# Fitting an antibody to a Big-1 domain

How does a binder cover a surface that is part greasy and part charged? The site considered here, on a Big-1 domain-containing protein from an Actinomycetes bacterium, sets leucines and valines among arginines, lysines and a glutamate. Burying nonpolar groups is generally favorable, but burying a charge costs energy unless a partner replaces the displaced water.

Target sequence: MLELLVALTLPFKAILHAPTHTPHVNTPWPISIRVTDRTGHPIRARLTMRLLLGGVPVGKVDNGRVYTFTGTWRERKGEEITFPAEGRGHRLTFEALVTARGRTVKLNYWVQPR

Starting antibody Fv: VH: QVQLVQSGAEVKKPGSSVKVSCKASGYSEDYLAIHWVRQAPGQGLEWMGWIAPGFDKTQYNEKFKGRVTITADKSTSTAYMELSSLRSEDTAVYYCARLPDDGDYWGQGTTVTVSS VL: DIQMTQSPSSLSASVGDRVTITCKASQNILIFVAWYQQKPGKAPKSLISSGSNLQSGVPSRFSGSGSGTDFTLTISSLQPEDFATYFCQQSESVSATFGQGTKVEIK

Backbone model:
Amino acid sequence: MLELLVALTLPFKAILHAPTHTPHVNTPWPISIRVTDRTGHPIRARLTMRLLLGGVPVGKVDNGRVYTFTGTWRERKGEEITFPAEGRGHRLTFEALVTARGRTVKLNYWVQPR
Amino acid sequence: QVQLVQSGAEVKKPGSSVKVSCKASGYSEDYLAIHWVRQAPGQGLEWMGWIAPGFDKTQYNEKFKGRVTITADKSTSTAYMELSSLRSEDTAVYYCARLPDDGDYWGQGTTVTVSS
Amino acid sequence: DIQMTQSPSSLSASVGDRVTITCKASQNILIFVAWYQQKPGKAPKSLISSGSNLQSGVPSRFSGSGSGTDFTLTISSLQPEDFATYFCQQSESVSATFGQGTKVEIK
Repeated sequence: MLELLVALTLPFKAILHAPTHTPHVNTPWPISIRVTDRTGHPIRARLTMRLLLGGVPVGKVDNGRVYTFTGTWRERKGEEITFPAEGRGHRLTFEALVTARGRTVKLNYWVQPR
Repeated sequence: QVQLVQSGAEVKKPGSSVKVSCKASGYSEDYLAIHWVRQAPGQGLEWMGWIAPGFDKTQYNEKFKGRVTITADKSTSTAYMELSSLRSEDTAVYYCARLPDDGDYWGQGTTVTVSS
Repeated sequence: DIQMTQSPSSLSASVGDRVTITCKASQNILIFVAWYQQKPGKAPKSLISSGSNLQSGVPSRFSGSGSGTDFTLTISSLQPEDFATYFCQQSESVSATFGQGTKVEIK
């Protein structure tokens, strides 16, 4: 019981906000990611993002760049994620990997471009 | 809750072909790729390829390209791996798997023995 | 085609020891490494994904670290049930590539 509770308890909270599961292809898809300790205070985090198809990595966001930030990460205007036309109609997974306090969490979000 | 159940062991002669099946039971609307990985006796894991049935998309390890064909039947939630022109060094346990995922599952393995 | 090189190929250790297994990638794979445990006659079992993401039901004595090309699996206090072979796997590209494995023997 104690081992299970420890395994389920992360030392931080991470939240992805995305505008839609069905973005139009080649259209900006602005997201944000907020990372806090368990009491809601912003903490330092690292972020990398990619696209999966059937769990297989098929694309990198920003060429695999790792972002370092405190609290909330937002895309800069003009640098938002877009989905290419070959993805239209296919269920993709947007995967954000957030590392804080020595632990990594996946924030997976399905996307079906149209 | 998702299980990958593979077909039974095979004994084959050199030059023949083998077709191994991998049925996903339970959760059937999964677009996740099914990988094929083999392990020769006393050796490590060797990736052969994957299929993403919902996207009609495959990828092969170039080592096996030309000898391996990976297919799927979405109506039965079953993936297949066929290896042709068998040689003795193809003797191995063949696994189907979902890689890498929090819910990753491996089939129980299918032993293929290639001998004269 | 990304190559994964594990070391050591085998090791012997006592219950309670700290065990460290390393894996080197032939190119930068960021944090995209997975670790598996395989016991004789069984299919591999996922322990860690994406460098340090501990899988459900895996004891907390297992941990993963590293980024870029150098990755480490650590067992903080070896237990009798940890006798197994351990594999790393890169998950950065469309191909999956495994290390050759590390056999852990308990004295």

Every structure and effect described here is computed, not measured. Residues are numbered sequentially along each chain, without an antibody numbering scheme. Each variant is built on the best design so far, the incumbent, and compared with it. The first incumbent is the starting design, whose position on the target is uncertain.

## 1. Light 91

Mutating light serine 91 to aspartate, in CDR-L3, decreases predicted affinity. The mutation adds a negative charge, but neither design docks reliably, so contacts cannot explain the result.

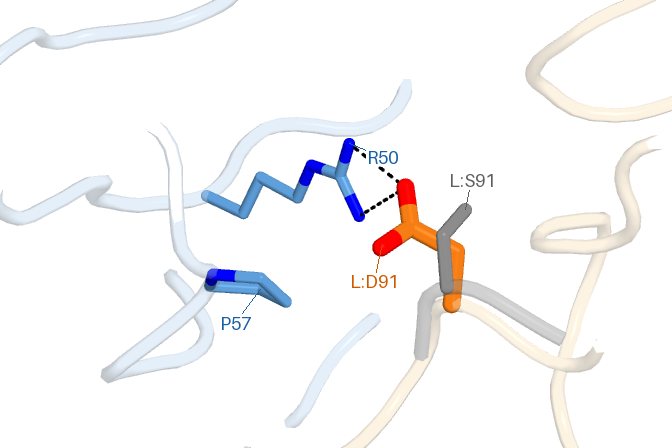
Light serine 91 to aspartate near target Arg50 and Pro57, with the old side chain gray, the new one orange and target residues blue. Each close-up shows one of several predicted models, with close polar atoms joined by dashes; some don't hold up in repeat predictions, and the text doesn't count them.

## 2. Heavy 32 and light 31

With heavy leucine 32 to valine and light isoleucine 31 to asparagine, predicted affinity decreases. Both mutations reduce nonpolar surface, in CDR-H1 and CDR-L1 respectively. Placement remains uncertain, and their effects cannot be separated.

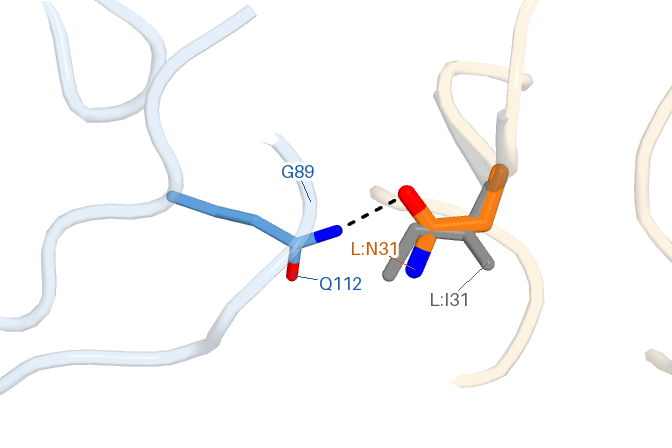
Light isoleucine 31 to asparagine near target Gly89 and Gln112, with the old binder laid onto the new pose.

## 3. Heavy 54

Changing heavy glycine 54 to threonine lowers predicted affinity. A branched side chain restricts the backbone, which may matter in CDR-H2, but there is no dependable complex in which to check.

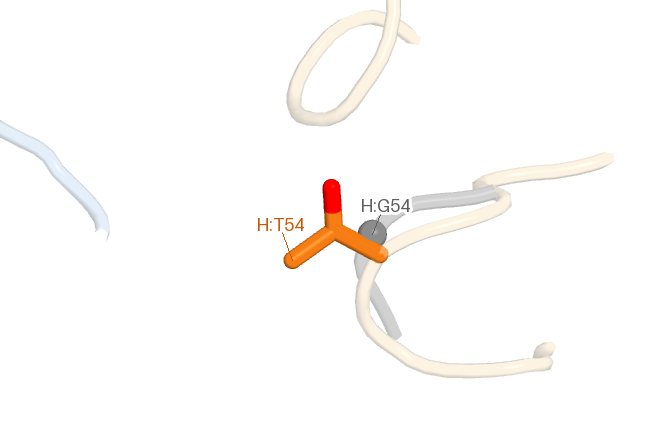
Heavy glycine 54 to threonine, with the old binder laid onto the new pose and no target residue close enough to draw.

## 4. Heavy 55

Heavy phenylalanine 55 to tyrosine brings a decrease in predicted affinity. The CDR-H2 ring gains a hydroxyl, but with docking still unsettled, the cause is unknown.

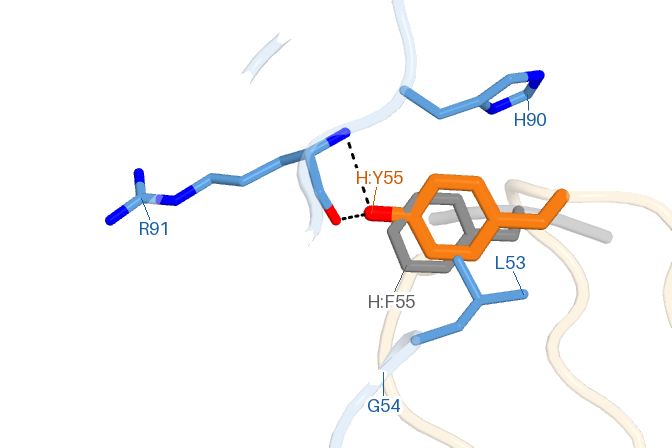
Heavy phenylalanine 55 to tyrosine near target Leu53, Gly54, His90 and Arg91.

## 5. Heavy 52

When the mutation is heavy alanine 52 to phenylalanine, predicted affinity falls. This adds considerable bulk to CDR-H2, though no trustworthy contacts reveal whether crowding is responsible. The starting design remains the incumbent.

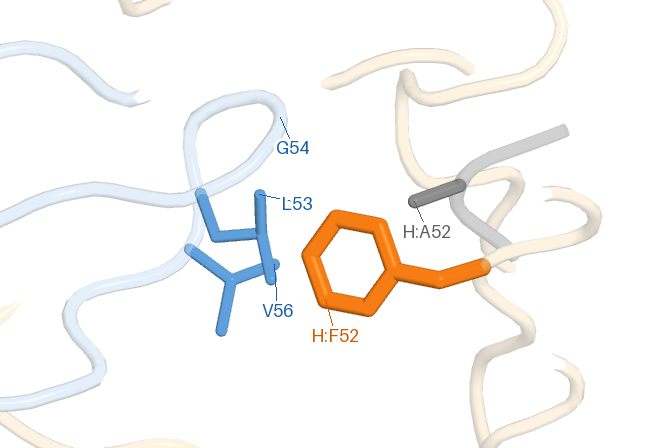
Heavy alanine 52 to phenylalanine near target Leu53, Gly54 and Val56.

## 6. Light 92

Mutating light glutamate 92 to aspartate increases predicted affinity. The antibody now has a well-defined position, with light Asp92 in CDR-L3 forming a salt bridge to target Lys60. Both acids carry the same charge, so the gain plausibly comes from geometry: aspartate is one methylene shorter and has less flexibility to lose. This variant becomes the incumbent.

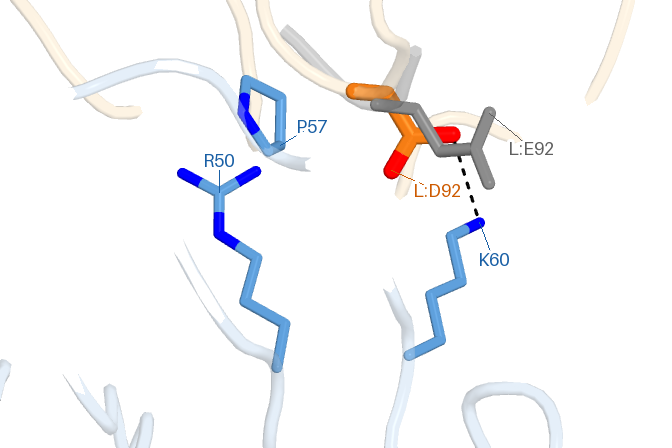
Light glutamate 92 to aspartate near target Arg50, Pro57 and Lys60.

## 7. Heavy 33 and 55, light 91

Heavy alanine 33 to glutamate, heavy phenylalanine 55 to glycine and light serine 91 to threonine together decrease predicted affinity sharply.

In the incumbent, heavy Ala33 makes a backbone-to-backbone hydrogen bond with target Gly54, heavy Phe55 rests against target Leu53 and His90, and the backbone of light Ser91 bonds to target Arg50. The variant no longer docks reliably. Removing the ring or placing a charge beside a close backbone contact could each be costly, but neither is tested alone.

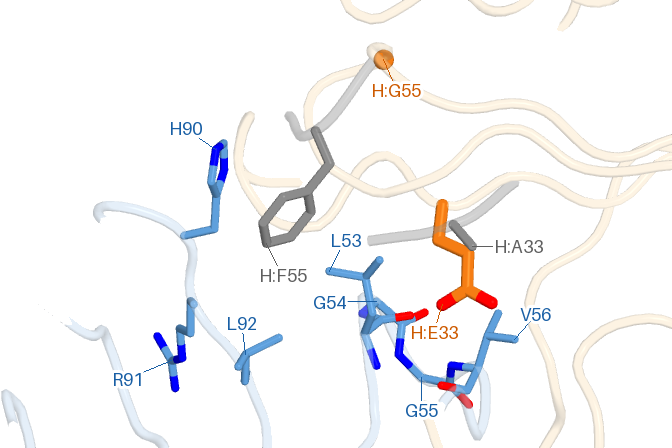
Heavy alanine 33 to glutamate and phenylalanine 55 to glycine near target Leu53, Gly54 and His90, with the variant laid onto the earlier pose.

## 8. Light 92 and 94

Combining light aspartate 92 to glycine with light valine 94 to threonine decreases predicted affinity. Glycine cannot form the salt bridge to target Lys60, and threonine makes a side chain that touched target Val56 and Val58 more polar. The pose becomes uncertain again, consistent with the acid serving as an anchor, although either mutation may contribute.

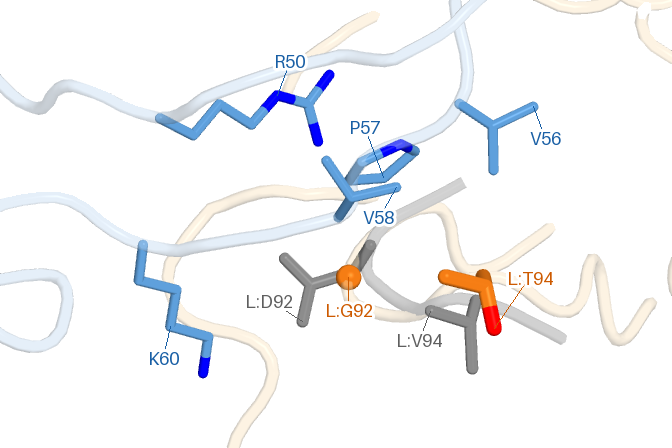
Light aspartate 92 to glycine and valine 94 to threonine near target Val56, Val58 and Lys60.

## 9. Heavy 99, light 32 and 91

Heavy leucine 99 to glycine, light phenylalanine 32 to tyrosine and light serine 91 to aspartate give a large increase in predicted affinity.

Light Tyr32 preserves the ring's packing against target Arg50 and Leu97 and adds a hydrogen bond to target Glu95. Light Asp91 keeps the backbone bond to that arginine and adds a salt bridge with it. Heavy 99, in CDR-H3, makes no lasting target contact before or after.

Elsewhere, heavy Trp50 meets target Val58, light Val94 forms a backbone-to-backbone bond with target Pro57, and heavy Asp101 no longer sits unfavorably close to target Glu95. No single mutation can take the credit. Notice that light Asp91 lowered predicted affinity in variant 1, so its value may depend on its surroundings. All three mutations enter the incumbent.

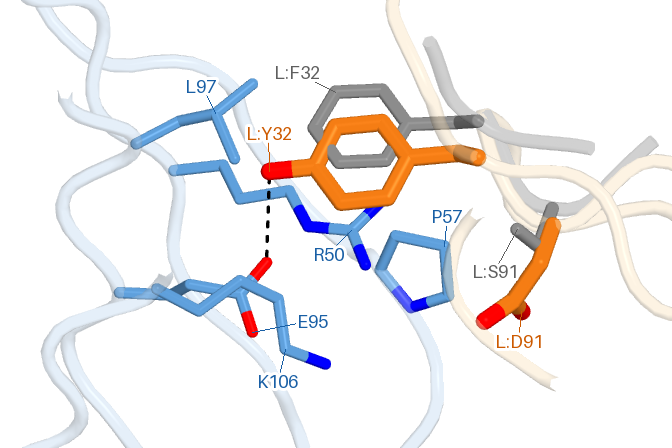
Light phenylalanine 32 to tyrosine and serine 91 to aspartate near target Arg50, Glu95 and Leu97.

## 10. Heavy 31, light 32 and 91

With heavy tyrosine 31 to arginine, light tyrosine 32 to glutamate and light aspartate 91 to glutamate, predicted affinity drops steeply.

Heavy Arg31 still touches target Arg91, but now opposes its charge. Light Glu32 bridges to target Arg50 and Lys106, yet gives up the ring's packing and approaches the negative target Glu95. Light Glu91 retains its backbone bond but loses its salt bridge. The heavy Asp101 bridge to target Lys106 and the light Val94 backbone bond also disappear. Apparently, new salt bridges do not cover these combined costs.

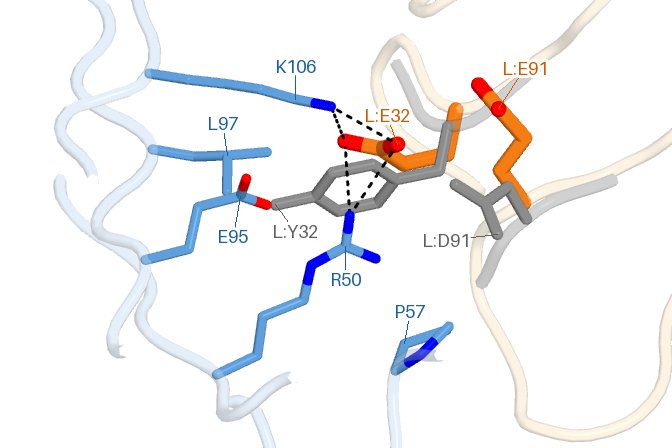
Light tyrosine 32 to glutamate and aspartate 91 to glutamate near target Arg50, Glu95 and Lys106.

## 11. Heavy 101, light 92 and 94

Heavy aspartate 101 to glycine, light aspartate 92 to asparagine and light valine 94 to isoleucine greatly decrease predicted affinity.

The salt bridges to target Lys106 and Lys60 both vanish, although light Asn92 still hydrogen-bonds to the latter. Light Ile94 contacts target Val56 instead of Val58 and loses the backbone bond to target Pro57, while heavy Trp50 also leaves target Val58. Lost charge pairing is a likely contributor, mixed here with altered packing.

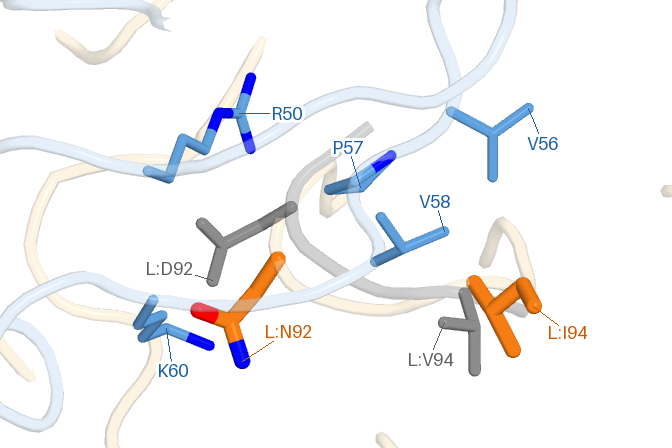
Light aspartate 92 to asparagine and valine 94 to isoleucine near target Val56, Pro57, Val58 and Lys60.

## 12. Heavy 32 and 55, light 94

The combination of heavy leucine 32 to tyrosine, heavy phenylalanine 55 to isoleucine and light valine 94 to serine lowers predicted affinity.

Both new heavy side chains keep their predecessors' partners: target Gly54 for position 32, and target Leu53 and His90 for position 55. Light Ser94, however, only grazes target Val56 and Pro57, losing the backbone bond and the packing with target Val58. Heavy Lys57 leaves target Leu53, and heavy Asp101 again nears target Glu95. These scattered changes suggest a generally looser fit.

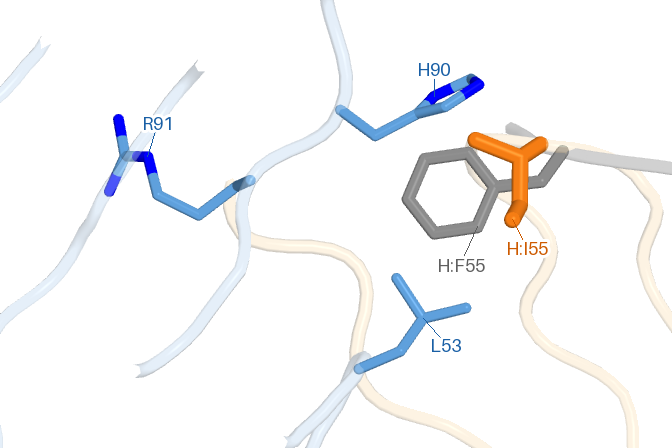
Heavy phenylalanine 55 to isoleucine near target Leu53, His90 and Arg91.

## 13. Heavy 55 and 57

Heavy phenylalanine 55 to tyrosine with heavy lysine 57 to asparagine leaves predicted affinity essentially unchanged. Heavy Tyr55 keeps the ring's contacts, reaches target Arg91 and hydrogen-bonds to its backbone. Heavy Asn57 touches target Leu53, as lysine did. The new bond may merely repay the cost of removing water, or the mutations may offset each other. The incumbent stays.

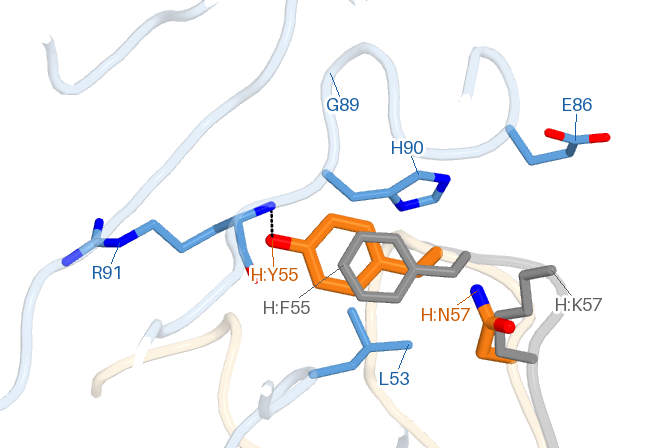
Heavy phenylalanine 55 to tyrosine and lysine 57 to asparagine near target Leu53, His90 and Arg91.

## 14. Heavy 31, light 32 and 50

After heavy tyrosine 31 to tryptophan, light tyrosine 32 to leucine and light serine 50 to lysine, predicted affinity is far lower.

Heavy Trp31 loses hold of target Arg91. Light Leu32 retains the packing but cannot hydrogen-bond to target Glu95. In CDR-L2, light Lys50 trades serine's hydrogen bond to target Lys106 for a salt bridge to target Glu95, at the price of approaching the positive target Arg50.

The antibody shifts, gaining heavy-chain contacts along target residues 53 to 56 but losing others, including the heavy Ala33 backbone bond and the heavy Asp101 salt bridge. As in variant 10, an added charge meets both a partner and a rival.

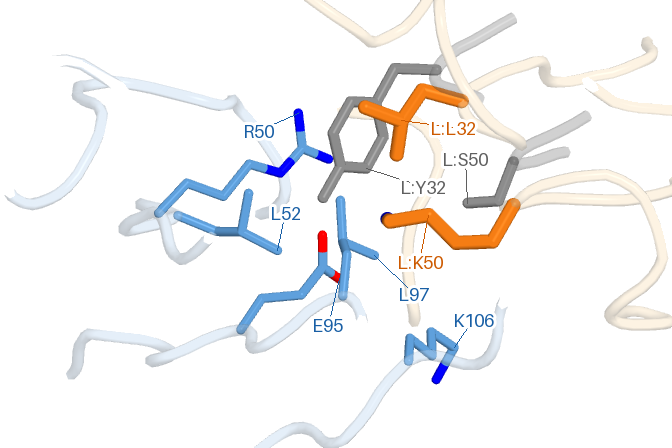
Light tyrosine 32 to leucine and serine 50 to lysine near target Arg50, Glu95 and Lys106.

## 15. Heavy 32

On its own, heavy leucine 32 to tyrosine causes a large decrease in predicted affinity. Leucine lay against target Gly54, whereas the ring scarcely reaches it. Farther away, heavy Trp50 loses target Val58, light Leu30 loses target Leu97, and light Tyr32 loses its bond to target Glu95.

The bulkier residue may disturb how the whole antibody sits. Variant 12 contained this mutation and suffered less, so its cost seems to depend on accompanying changes.

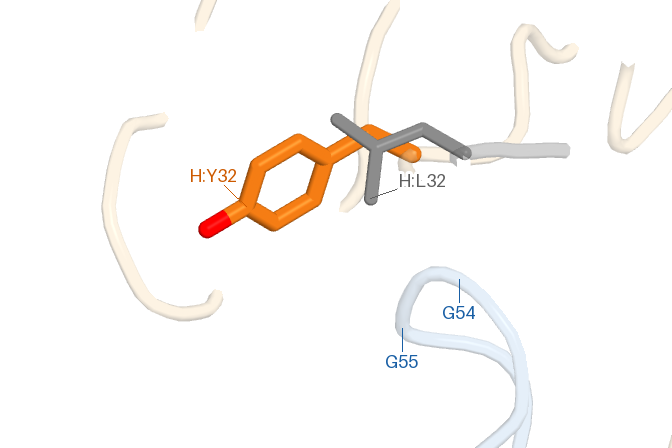
Heavy leucine 32 to tyrosine near target Gly54 and Gly55.

## 16. Light 30 and 94

Light leucine 30 to phenylalanine and light valine 94 to serine together increase predicted affinity.

In CDR-L1, light Phe30 keeps leucine's contact with target Leu97 and extends to target Thr48 and Val66. Light Ser94 gives up packing with target Val58 but, unlike in variant 12, preserves the backbone bond to target Pro57. Broader nonpolar burial by the ring is a plausible explanation, though it is not isolated. Both mutations join the incumbent.

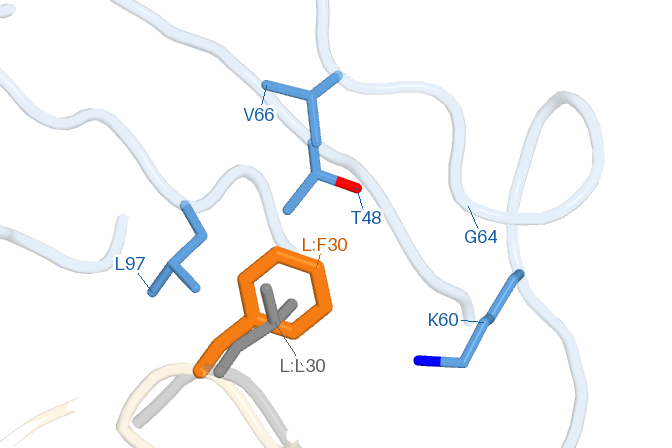
Light leucine 30 to phenylalanine near target Thr48, Val66 and Leu97.

## 17. Heavy 52, 55 and 102

With heavy alanine 52 to isoleucine, phenylalanine 55 to isoleucine and aspartate 102 to glycine, predicted affinity decreases.

Heavy Ile52 still touches target Leu53, but heavy Ile55 retains only target His90. Heavy Gly102 loses aspartate's faint contact with target Gly54 and Gly55. The pose shifts: light Ser49 gains a hydrogen bond to target Lys106, heavy Trp50 leaves target Val58, and light Phe30 exchanges target Thr48 and Val66 for Lys60 and Gly64. Reshaping the heavy loops may thus cost packing in both chains.

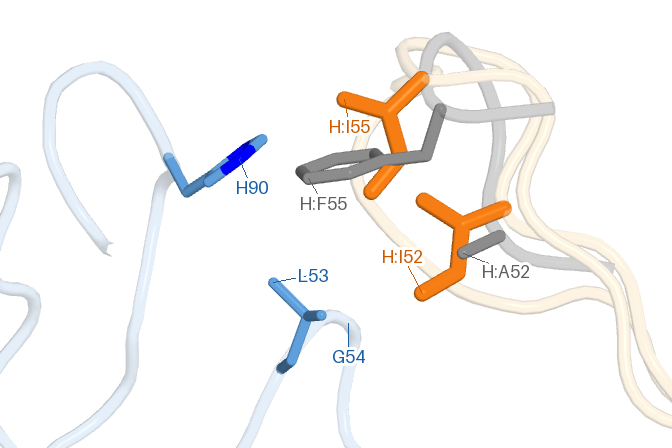
Heavy alanine 52 to isoleucine and phenylalanine 55 to isoleucine near target Leu53, Gly54 and His90, with the old binder laid onto the new pose.

## The resulting design

Variant 16 is the best overall, with a confidently modelled interface and far higher predicted affinity than the start. It carries heavy Gly99 and light Phe30, Tyr32, Asp91, Asp92 and Ser94.

Final sequence: VH: QVQLVQSGAEVKKPGSSVKVSCKASGYSEDYLAIHWVRQAPGQGLEWMGWIAPGFDKTQYNEKFKGRVTITADKSTSTAYMELSSLRSEDTAVYYCARGPDDGDYWGQGTTVTVSS VL: DIQMTQSPSSLSASVGDRVTITCKASQNIFIYVAWYQQKPGKAPKSLISSGSNLQSGVPSRFSGSGSGTDFTLTISSLQPEDFATYFCQQDDSSSATFGQGTKVEIK

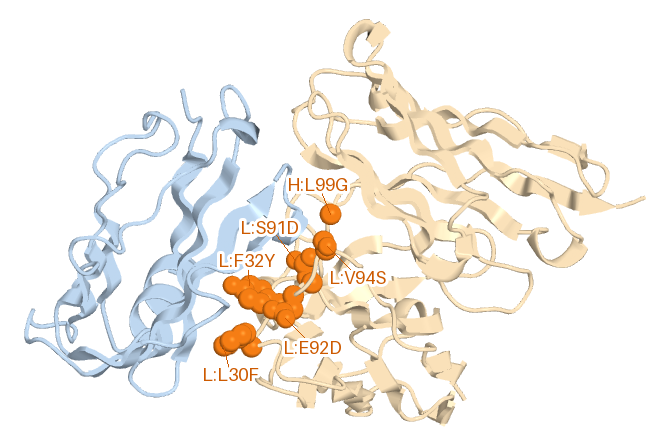
The final complex, with the target pale blue, the binder pale orange and side chains that differ from the start as orange spheres.

## What this target wants

The predictions favor short acids facing the target's lysines: light Asp92 for Lys60, the clearest single gain, and heavy Asp101 for Lys106, which light Ser50 also hydrogen-bonds. Light Asp91 is less certain, since only its backbone bond to target Arg50 persists in the final model.

At the mixed patch of target Arg50, Glu95 and Leu97, they favor a neutral ring with a hydroxyl, light Tyr32. Beside it, nonpolar light Phe30 and Ile31 cover target Thr48, Val66, Leu97 and Thr104.

Along target residues 53 to 58, the favored design makes backbone bonds through heavy Ala33 and light Ser94, with packing from heavy Leu32, Trp50, Ala52, Phe55 and Lys57. Rings at heavy 31 and 55 meet target Arg91 and His90, respectively.

The predictions argue against extra bulk at heavy 32 and, more tentatively, heavy 52. From combined mutations, they also disfavor removing the lysine-facing acids and introducing charges at heavy 31, light 32 or light 50, where a like charge on the target lies close by.